# Design review: a nanobody against a Bacillota winged helix-turn-helix regulator

The starting design was a 125-residue nanobody (VHH) modelled against a helical face of a winged helix-turn-helix transcriptional regulator from Bacillota. All structures and outcomes here were computed, not measured.

Target sequence: MQEKFYKQAMLFKAMADANRLLILEYLMDGERCACKILEQLPISQPTLSHHMKILCDCDLVSARKDGKWMHYSINNATFIQLNELLEGYLQKRDTKDDCAI

Starting nanobody: EVQLQASGGGFVQPGGSLRLSCAASGYLDDDSIIGWFRQAPGKEREFVSAISLNKRGRTYYADSVKGRFTISRDNSKNTVYLQMNSLRAEDTATYYCAPLDFSISVNRPDDEDYWGQGTQVTVSS

The two are predicted to dock like this:
Amino acid sequence: MQEKFYKQAMLFKAMADANRLLILEYLMDGERCACKILEQLPISQPTLSHHMKILCDCDLVSARKDGKWMHYSINNATFIQLNELLEGYLQKRDTKDDCAI
Amino acid sequence: EVQLQASGGGFVQPGGSLRLSCAASGYLDDDSIIGWFRQAPGKEREFVSAISLNKRGRTYYADSVKGRFTISRDNSKNTVYLQMNSLRAEDTATYYCAPLDFSISVNRPDDEDYWGQGTQVTVSS
Repeated sequence: MQEKFYKQAMLFKAMADANRLLILEYLMDGERCACKILEQLPISQPTLSHHMKILCDCDLVSARKDGKWMHYSINNATFIQLNELLEGYLQKRDTKDDCAI
Repeated sequence: EVQLQASGGGFVQPGGSLRLSCAASGYLDDDSIIGWFRQAPGKEREFVSAISLNKRGRTYYADSVKGRFTISRDNSKNTVYLQMNSLRAEDTATYYCAPLDFSISVNRPDDEDYWGQGTQVTVSS
């Protein structure tokens, strides 16, 4: 039970970085190779690899190898879980006012 | 622990329809999310559709299946359905259903117990 909330916190920590949010924005158009991401961002390859590890380790991003190139895409399943989590907070559960106490 | 079993696959011509079933062996929590995934030979498993089992009943679809596939549920039978219409050759794959869960095991792409055997859908002339 505690591990569920720990995992949720790790997702928010992974998103709490401007470069990682920008990477996610680029991936909204579809799968992209690491080389194309490096063309868009003023960061080094080791810095990109660091960010992609964080995003992949928490399943915000999926990675696949195609020949010698890594390709990255949004993991829809993880974002669906996040969407349901956030909508749950907005839709406060009905608690009956049990005045019978 | 809940086990999910996918069934209802088969052979169909392009433009045809199939309905897949995902049956739970036990109780599904009201805040559960059940997802359909598919994997073609030599490709990675990809997301297809999902449904929330809460009162909102929100549904989700991959862009490639929007307008052709419909996910639904029957809570009295603990079953989720995937109605697949206007099927295309690129829909050929093994289809799996699984819970979407924030647990430590949510990331199990190669876990046979998590994914099960799936159900084969083949769309061919």

Numbering runs sequentially along each chain, without an antibody scheme. The nanobody lay mainly along the target helix from Asn76 to Gly88. Its framework residues Phe47 and Tyr60 rested on target Ile80, while its CDR2 made hydrogen bonds and salt bridges to target Glu84 and Glu87. In CDR3, Leu100 lay against the same helix, Phe102 reached across to the target's N-terminal helix, and Asn107 met target Asp59 in a loop.

Each mutant was made from, and compared with, the best design up to that point, called the working design. All changes were in the nanobody.

## 1. Ser52→Thr/Phe102→Asp

Threonine at 52 in CDR2 with aspartate at 102 in CDR3 was predicted to be neutral. Phe102 had lain against target Lys4, Gln8, Leu11 and Gln81, whereas aspartate reached only Lys4. Thr52 touched target Glu84, but the hydrogen bonds to it from nanobody positions 52 and 54 disappeared. The contacts did not explain why these losses were tolerated. The starting design was retained.

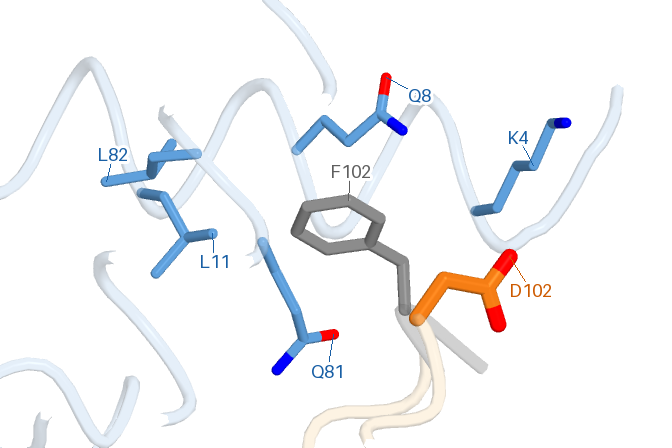
Phe102→Asp near target Lys4, Gln8, Leu11 and Gln81, with the old side chain gray, the new one orange and target residues blue. Here and below, any dashes link polar atoms that lie close in one sampled model; the text counts only contacts that most of the models share.

## 2. Leu100→Tyr

Tyrosine at 100 in CDR3 was predicted to improve binding. Leucine had packed against target Ala77, Ile80 and Gln81. Tyrosine gave up Ile80, kept the others and hydrogen-bonded to the Ala77 backbone. A side chain able both to pack and to bond probably suited this partly polar helix surface. Nanobody Arg56 also gained a bond to the backbone of target Glu84, while Ser52 lost its bond to that residue. This became the working design.

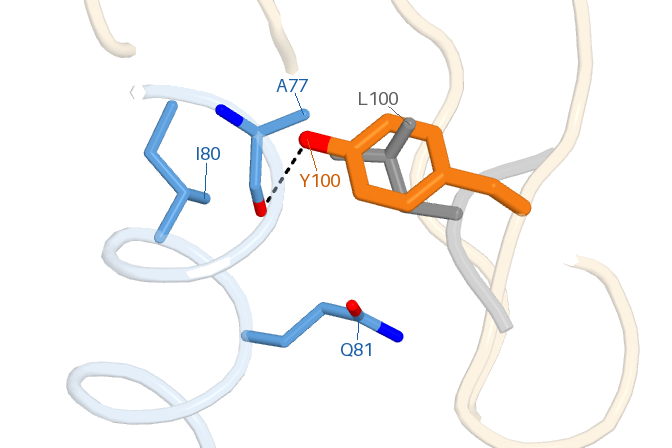
Leu100→Tyr beside target Ala77, Ile80 and Gln81.

## 3. Asn107→Tyr

Tyrosine at 107 in CDR3 was predicted to be strongly deleterious. Asparagine had hydrogen-bonded to target Asp59, and the mutant could not be placed reliably on the target. The loop, as it then stood, may have been unable to accommodate the ring. Asn107 stayed.

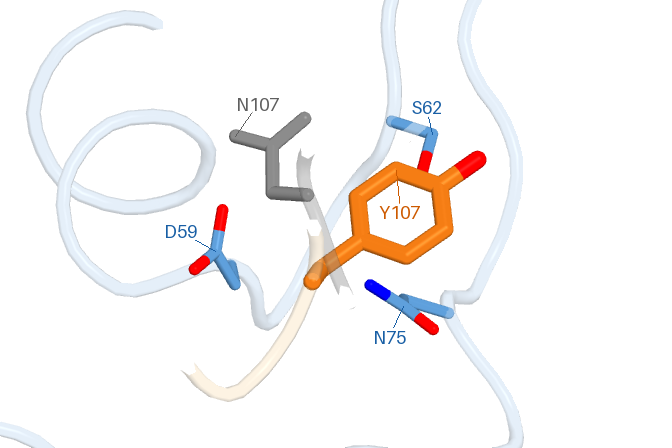
Asn107→Tyr with target Asp59, Ser62 and Asn75.

## 4. Asp31→Val/Asp101→Tyr

Replacing these CDR1 and CDR3 aspartates was predicted to impair binding severely. In the working design, Asp31 formed a salt bridge with target Lys4, and the backbone of Asp101 bonded to target Gln81. Valine could not supply that charge pairing, but with no dependable model of the complex, neither change could be singled out. Both were dropped.

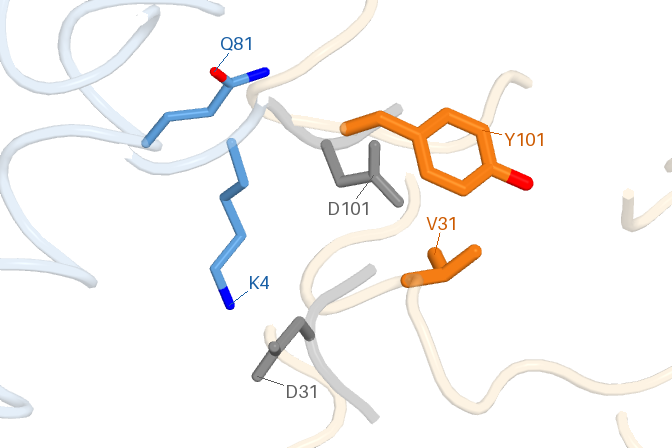
Asp31→Val/Asp101→Tyr with target Lys4 and Gln81.

## 5. Val106→Pro/Asn107→Glu

Proline and glutamate at these adjacent CDR3 positions were predicted to weaken binding greatly. Position 106 only grazed the target before and after. Glu107 still met target Asp59, now through a backbone hydrogen bond, and nanobody Tyr100 lost its bond to target Ala77. Bringing two acidic side chains together may have been costly, although proline's share was unknown. Neither change was kept.

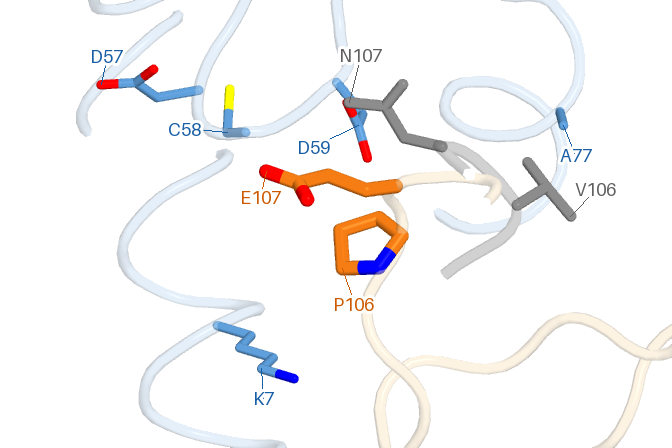
Val106→Pro/Asn107→Glu near target Asp57, Asp59 and Ala77.

## 6. Asn54→His/Phe102→Asn

Histidine in CDR2 with asparagine in CDR3 was predicted to be highly deleterious, and the pair was rejected. Asn54 had bonded to target Glu84, while Phe102 had covered target Lys4, Gln8, Leu11, Gln81 and Leu85. No convincing binding mode emerged. Losing the ring was a possible cause, but mutant 1 had tolerated that loss, so the histidine or the surrounding sequence may have mattered.

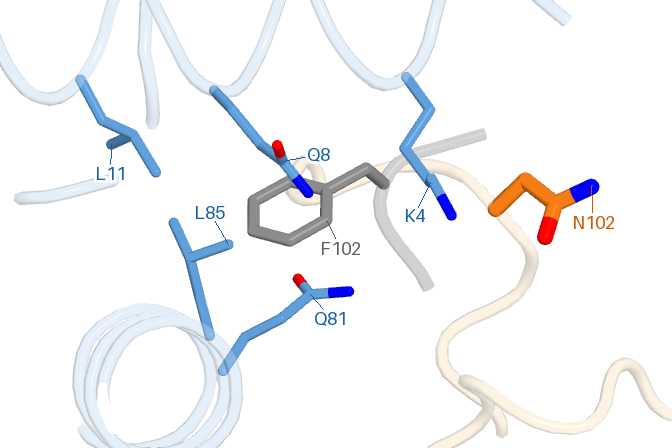
Phe102→Asn among target Lys4, Gln8, Leu11, Gln81 and Leu85.

## 7. Asp31→Gly

Glycine at 31 was predicted to impair binding sharply, leaving the nanobody's placement uncertain. The change removed the carboxylate that paired with target Lys4 and probably loosened CDR1 as well. Together with mutant 4, this suggested a need for the aspartate, which remained.

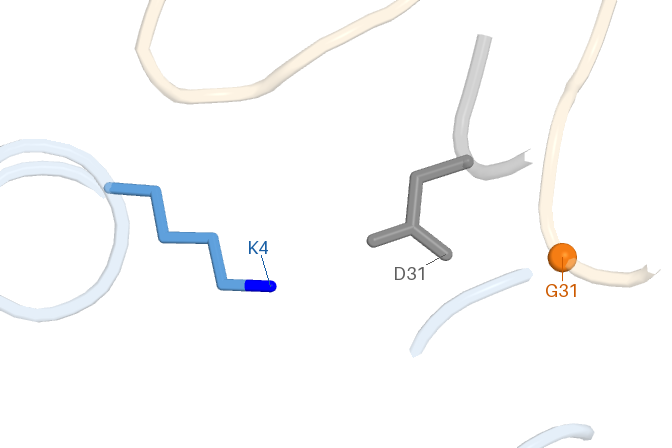
Asp31→Gly beside target Lys4.

## 8. Phe102→Trp/Ser103→Leu

Enlarging both CDR3 side chains was predicted to strengthen binding. Tryptophan met the same target residues as phenylalanine, presumably covering more of the surface around Leu11 and Leu85. Ser103 had only brushed target Lys4 and Lys7, whereas leucine packed against Glu3 and Lys4, whose carbon stems can support nonpolar contact. Either change could have supplied the gain, and both entered the working design.

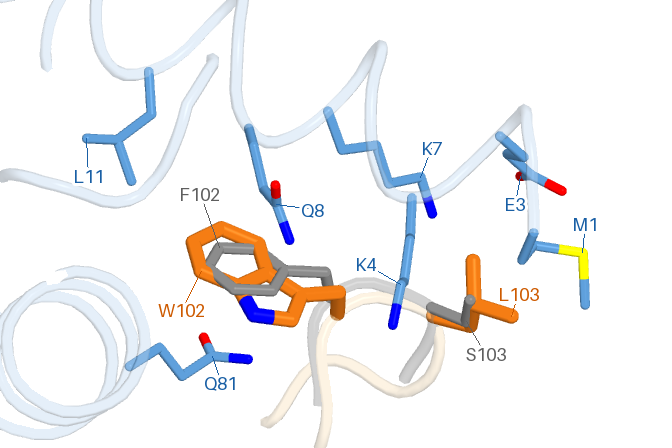
Phe102→Trp/Ser103→Leu against target Glu3, Lys4, Gln8, Leu11 and Gln81.

## 9. Arg58→Ser/Trp102→Gln

Serine in CDR2 with glutamine in CDR3 was predicted to weaken binding drastically, and no trustworthy complex resulted. Serine could not reproduce the salt bridge from Arg58 to target Glu87, and glutamine lacked the broad ring that had lain against target Leu11 and Leu85. Either loss might have been enough. The working design was unchanged.

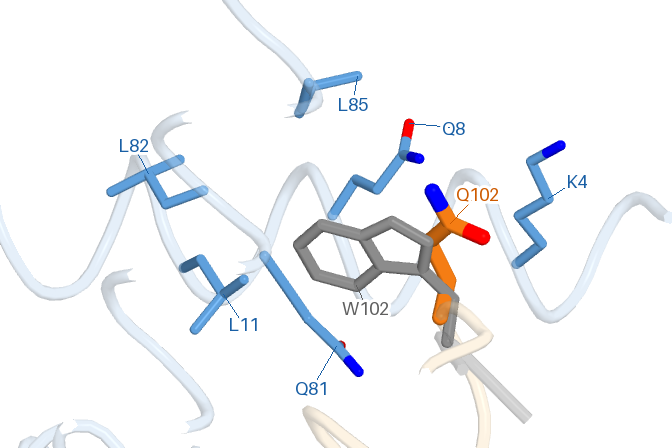
Trp102→Gln near target Lys4, Gln8, Leu11, Gln81 and Leu85.

## 10. Tyr100→Leu/Trp102→Leu

Leucine at both CDR3 positions was predicted to be strongly deleterious. Leu100 regained target Ile80 but lost the bond to Ala77. Leu102 kept target Gln8, Leu11 and Gln81 and picked up Lys7, but lost Lys4 and Leu85. The nanobody shifted, and its Asp31 no longer paired with target Lys4. Hydrophobicity alone seemed insufficient for this pair of sites, and both rings were retained.

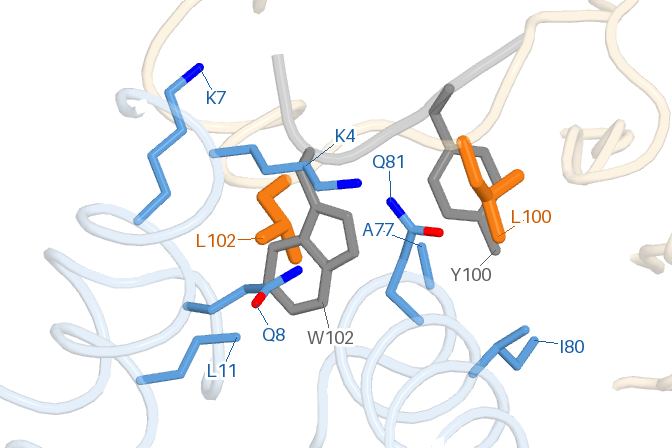
Tyr100→Leu/Trp102→Leu with target Lys4, Lys7, Leu11, Ala77, Ile80 and Gln81.

## 11. Leu103→Trp

Tryptophan at 103 was predicted to impair binding substantially. It lay against target Lys7 instead of Glu3 and Lys4. Nanobody Trp102 also lost target Lys4, and the backbone bond from nanobody Asp101 to target Gln81 disappeared. The extra bulk probably disturbed neighbouring CDR3 residues more than gains elsewhere could offset. Leu103 stayed.

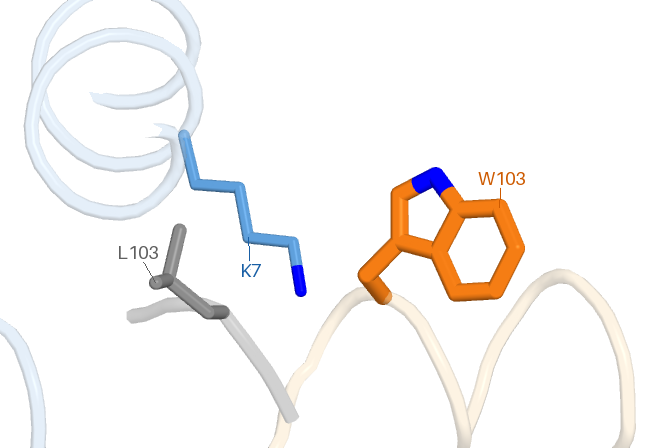
Leu103→Trp near target Lys7, with the old binder laid onto the new pose.

## 12. Val106→Pro/Asn107→Tyr

This CDR3 pair was predicted to be beneficial. Asn107 had engaged target Asp59, whereas tyrosine packed against Asp59, Asn75 and Ala77 and bonded to the backbone of Asn76 and Ala77. Backbone groups at the start of a helix often lack internal partners, making them good sites for a hydroxyl. Nanobody Arg108 also gained a salt bridge to target Asp59.

Pro106, like valine, scarcely met target Ala77. It may have shaped the loop to admit the tyrosine that fared poorly in mutant 3, although positions 102 and 103 had also changed since then. Both changes were carried forward.

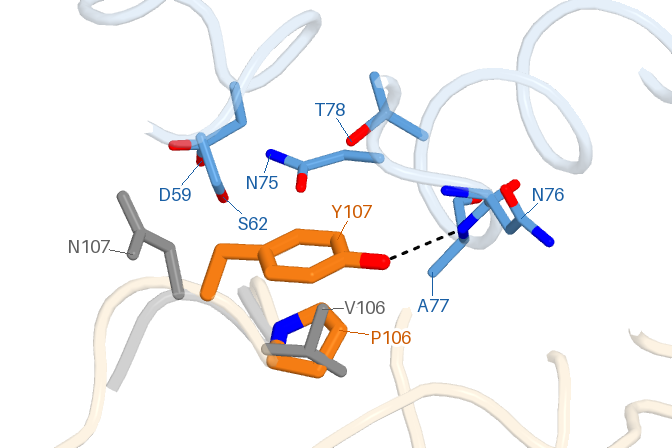
Val106→Pro/Asn107→Tyr beside target Asp59, Asn75, Asn76 and Ala77.

## 13. Tyr107→Leu

Leucine at 107 was predicted to weaken binding greatly. Of tyrosine's target partners it kept only Asn75, and nanobody Tyr100 also lost its bond to target Ala77. Shorter and without a hydroxyl, leucine apparently could not span from the target's Asp59 loop to the start of the helix. Tyr107 was kept.

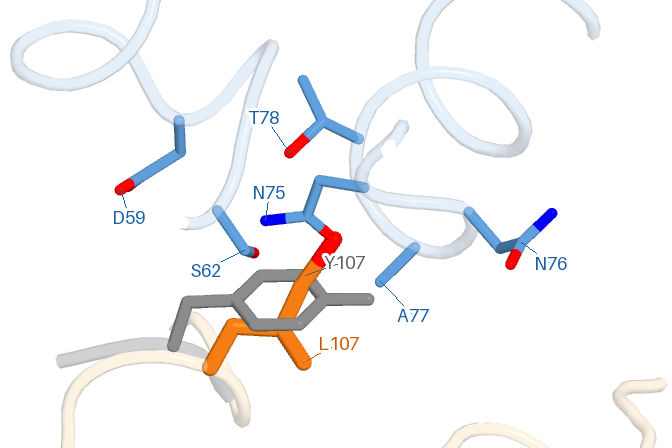
Tyr107→Leu with target Asp59, Asn75, Asn76 and Ala77.

## 14. Tyr107→Phe

Phenylalanine at 107 was predicted to impair binding, though less than leucine. The ring still touched target Asp59 and Asn75, but the backbone bonds to Asn76 and Ala77 vanished with the hydroxyl. Nanobody Ser105 and Arg108 also lost their polar links to target Asp59. The comparison suggested that both ring and hydroxyl contributed, and tyrosine remained.

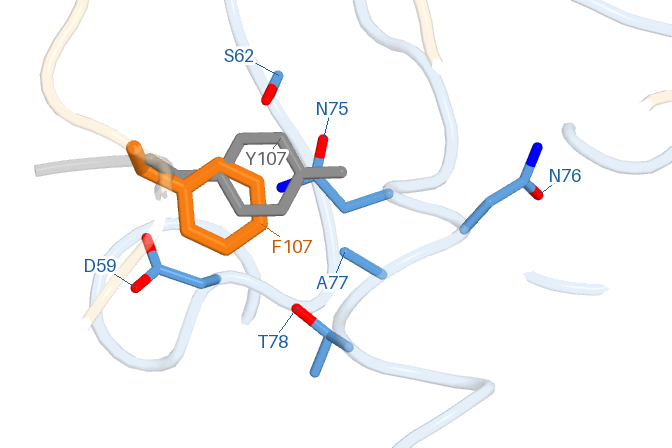
Tyr107→Phe near target Asp59, Asn75, Asn76 and Ala77.

## 15. Tyr100→Leu/Trp102→Phe

Restoring the starting residues at these CDR3 positions was predicted to be highly deleterious. Leu100 again lacked the bond to target Ala77. Phe102 kept target Gln8, Leu11 and Gln81, bonding to the last through its backbone, but lost Lys4 and Leu85. The result agreed with mutant 2 without isolating the value of tryptophan. Neither reversion was adopted.

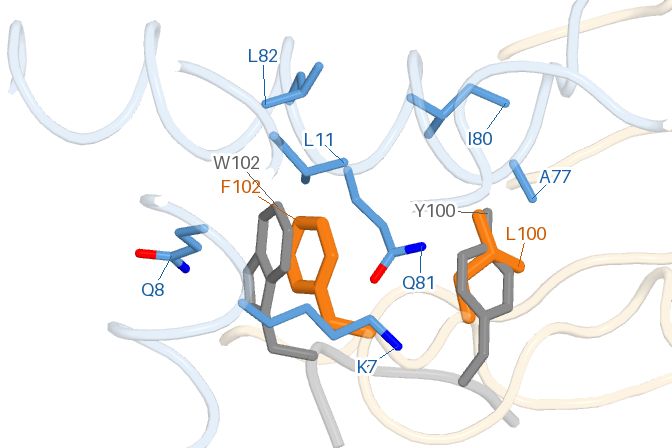
Tyr100→Leu/Trp102→Phe among target Gln8, Leu11, Ala77, Ile80 and Gln81.

## 16. Trp102→Gln

Glutamine at 102 was predicted to weaken binding severely, and the complex could not be modelled with confidence. This isolated one change from mutant 9, albeit in a later design. The working design appeared to depend on tryptophan spanning the two target helices, from Lys4 and Leu11 to Gln81 and Leu85, even though the starting design had tolerated aspartate alongside Thr52. Trp102 stayed.

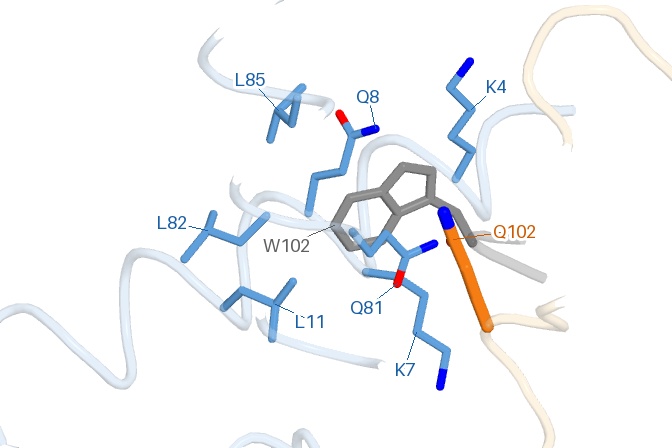
Trp102→Gln with target Lys4, Gln8, Leu11, Gln81 and Leu85.

## 17. Ser52→Asn/Trp102→Asn

Asparagine at these CDR2 and CDR3 positions was predicted to be strongly deleterious. Ser52 had rested against target Glu84 and Trp102 between the target helices, but the mutant found no reliable placement. Given mutant 16, losing tryptophan could have been sufficient, leaving the effect of Asn52 unknown. Both changes were discarded.

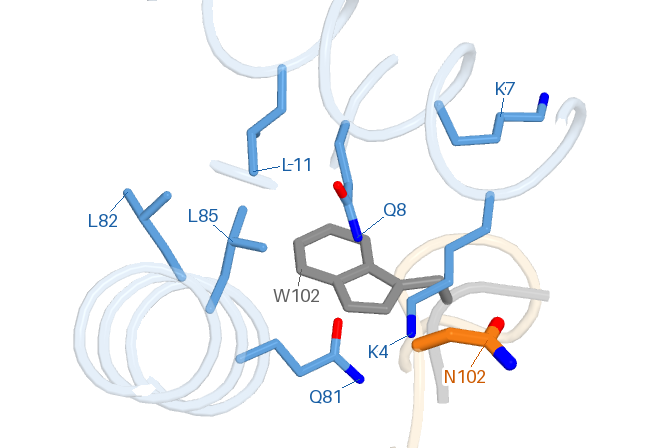
Trp102→Asn near target Lys4, Gln8, Leu11, Gln81 and Leu85.

## 18. Asn54→Ser/Tyr100→Leu

Serine in CDR2 with leucine in CDR3 was predicted to impair binding greatly. Ser54 hardly reached target Glu84, to which asparagine had bonded. Leu100 again traded the bond to target Ala77 for contact with Ile80, and nanobody Asp31 lost its salt bridge to target Lys4. Nanobody Ser52 regained its bond to target Glu84, evidently without making up for these losses. Neither change was kept.

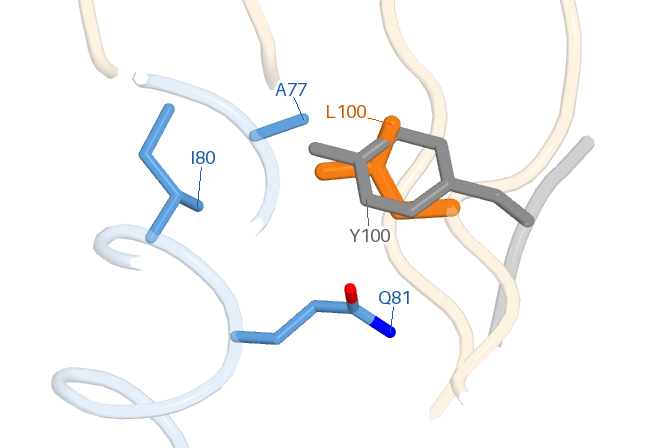
Tyr100→Leu beside target Ala77, Ile80 and Gln81.

## The final design and what the target wants

Mutant 12 was the best overall, carrying Leu100→Tyr/Phe102→Trp/Ser103→Leu/Val106→Pro/Asn107→Tyr. It was predicted to bind far better than the starting design, with a confidently modelled interface.

Final nanobody: EVQLQASGGGFVQPGGSLRLSCAASGYLDDDSIIGWFRQAPGKEREFVSAISLNKRGRTYYADSVKGRFTISRDNSKNTVYLQMNSLRAEDTATYYCAPYDWLISPYRPDDEDYWGQGTQVTVSS

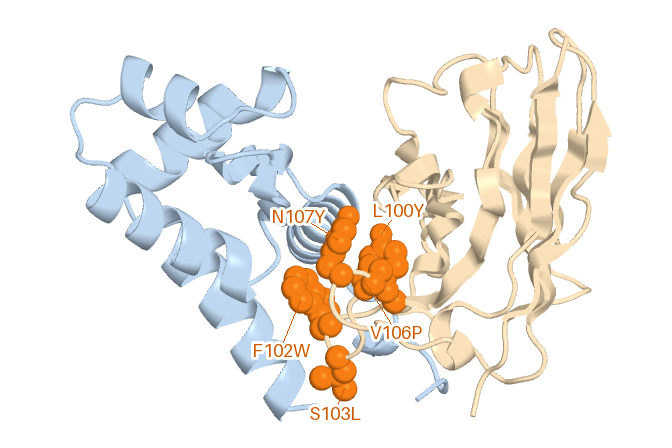
The final complex, with the target pale blue, the nanobody pale orange and the side chains that differ from the start as orange spheres.

The predictions favored a CDR3 that combined aromatic packing with hydrogen bonds to the target backbone. Tyrosine suited position 100, at target Ala77, and position 107, at target Asn76 and Ala77, although the latter helped only in a loop that also carried Pro106. Tryptophan at 102 covered target Leu11 and Leu85, with a medium-sized leucine at 103 against target Glu3 and Lys4.

Around this core, the models favored complementary charges: nanobody Asp31 opposite target Lys4, nanobody Arg56 and Arg58 along target Glu84 and Glu87, and nanobody Arg108 at target Asp59. Nanobody Asn54 and Tyr60 added hydrogen bonds to target Glu84, and nanobody Phe47 and Tyr60 covered target Ile80. Of these supporting positions, only 31 was changed alone.

The predictions argued against removing Asp31, returning to leucine at 100, replacing Trp102 with a smaller polar residue, enlarging 103 to tryptophan or losing the hydroxyl at 107. Glutamate at 107, beside target Asp59, was also disfavored in the one pairing tried.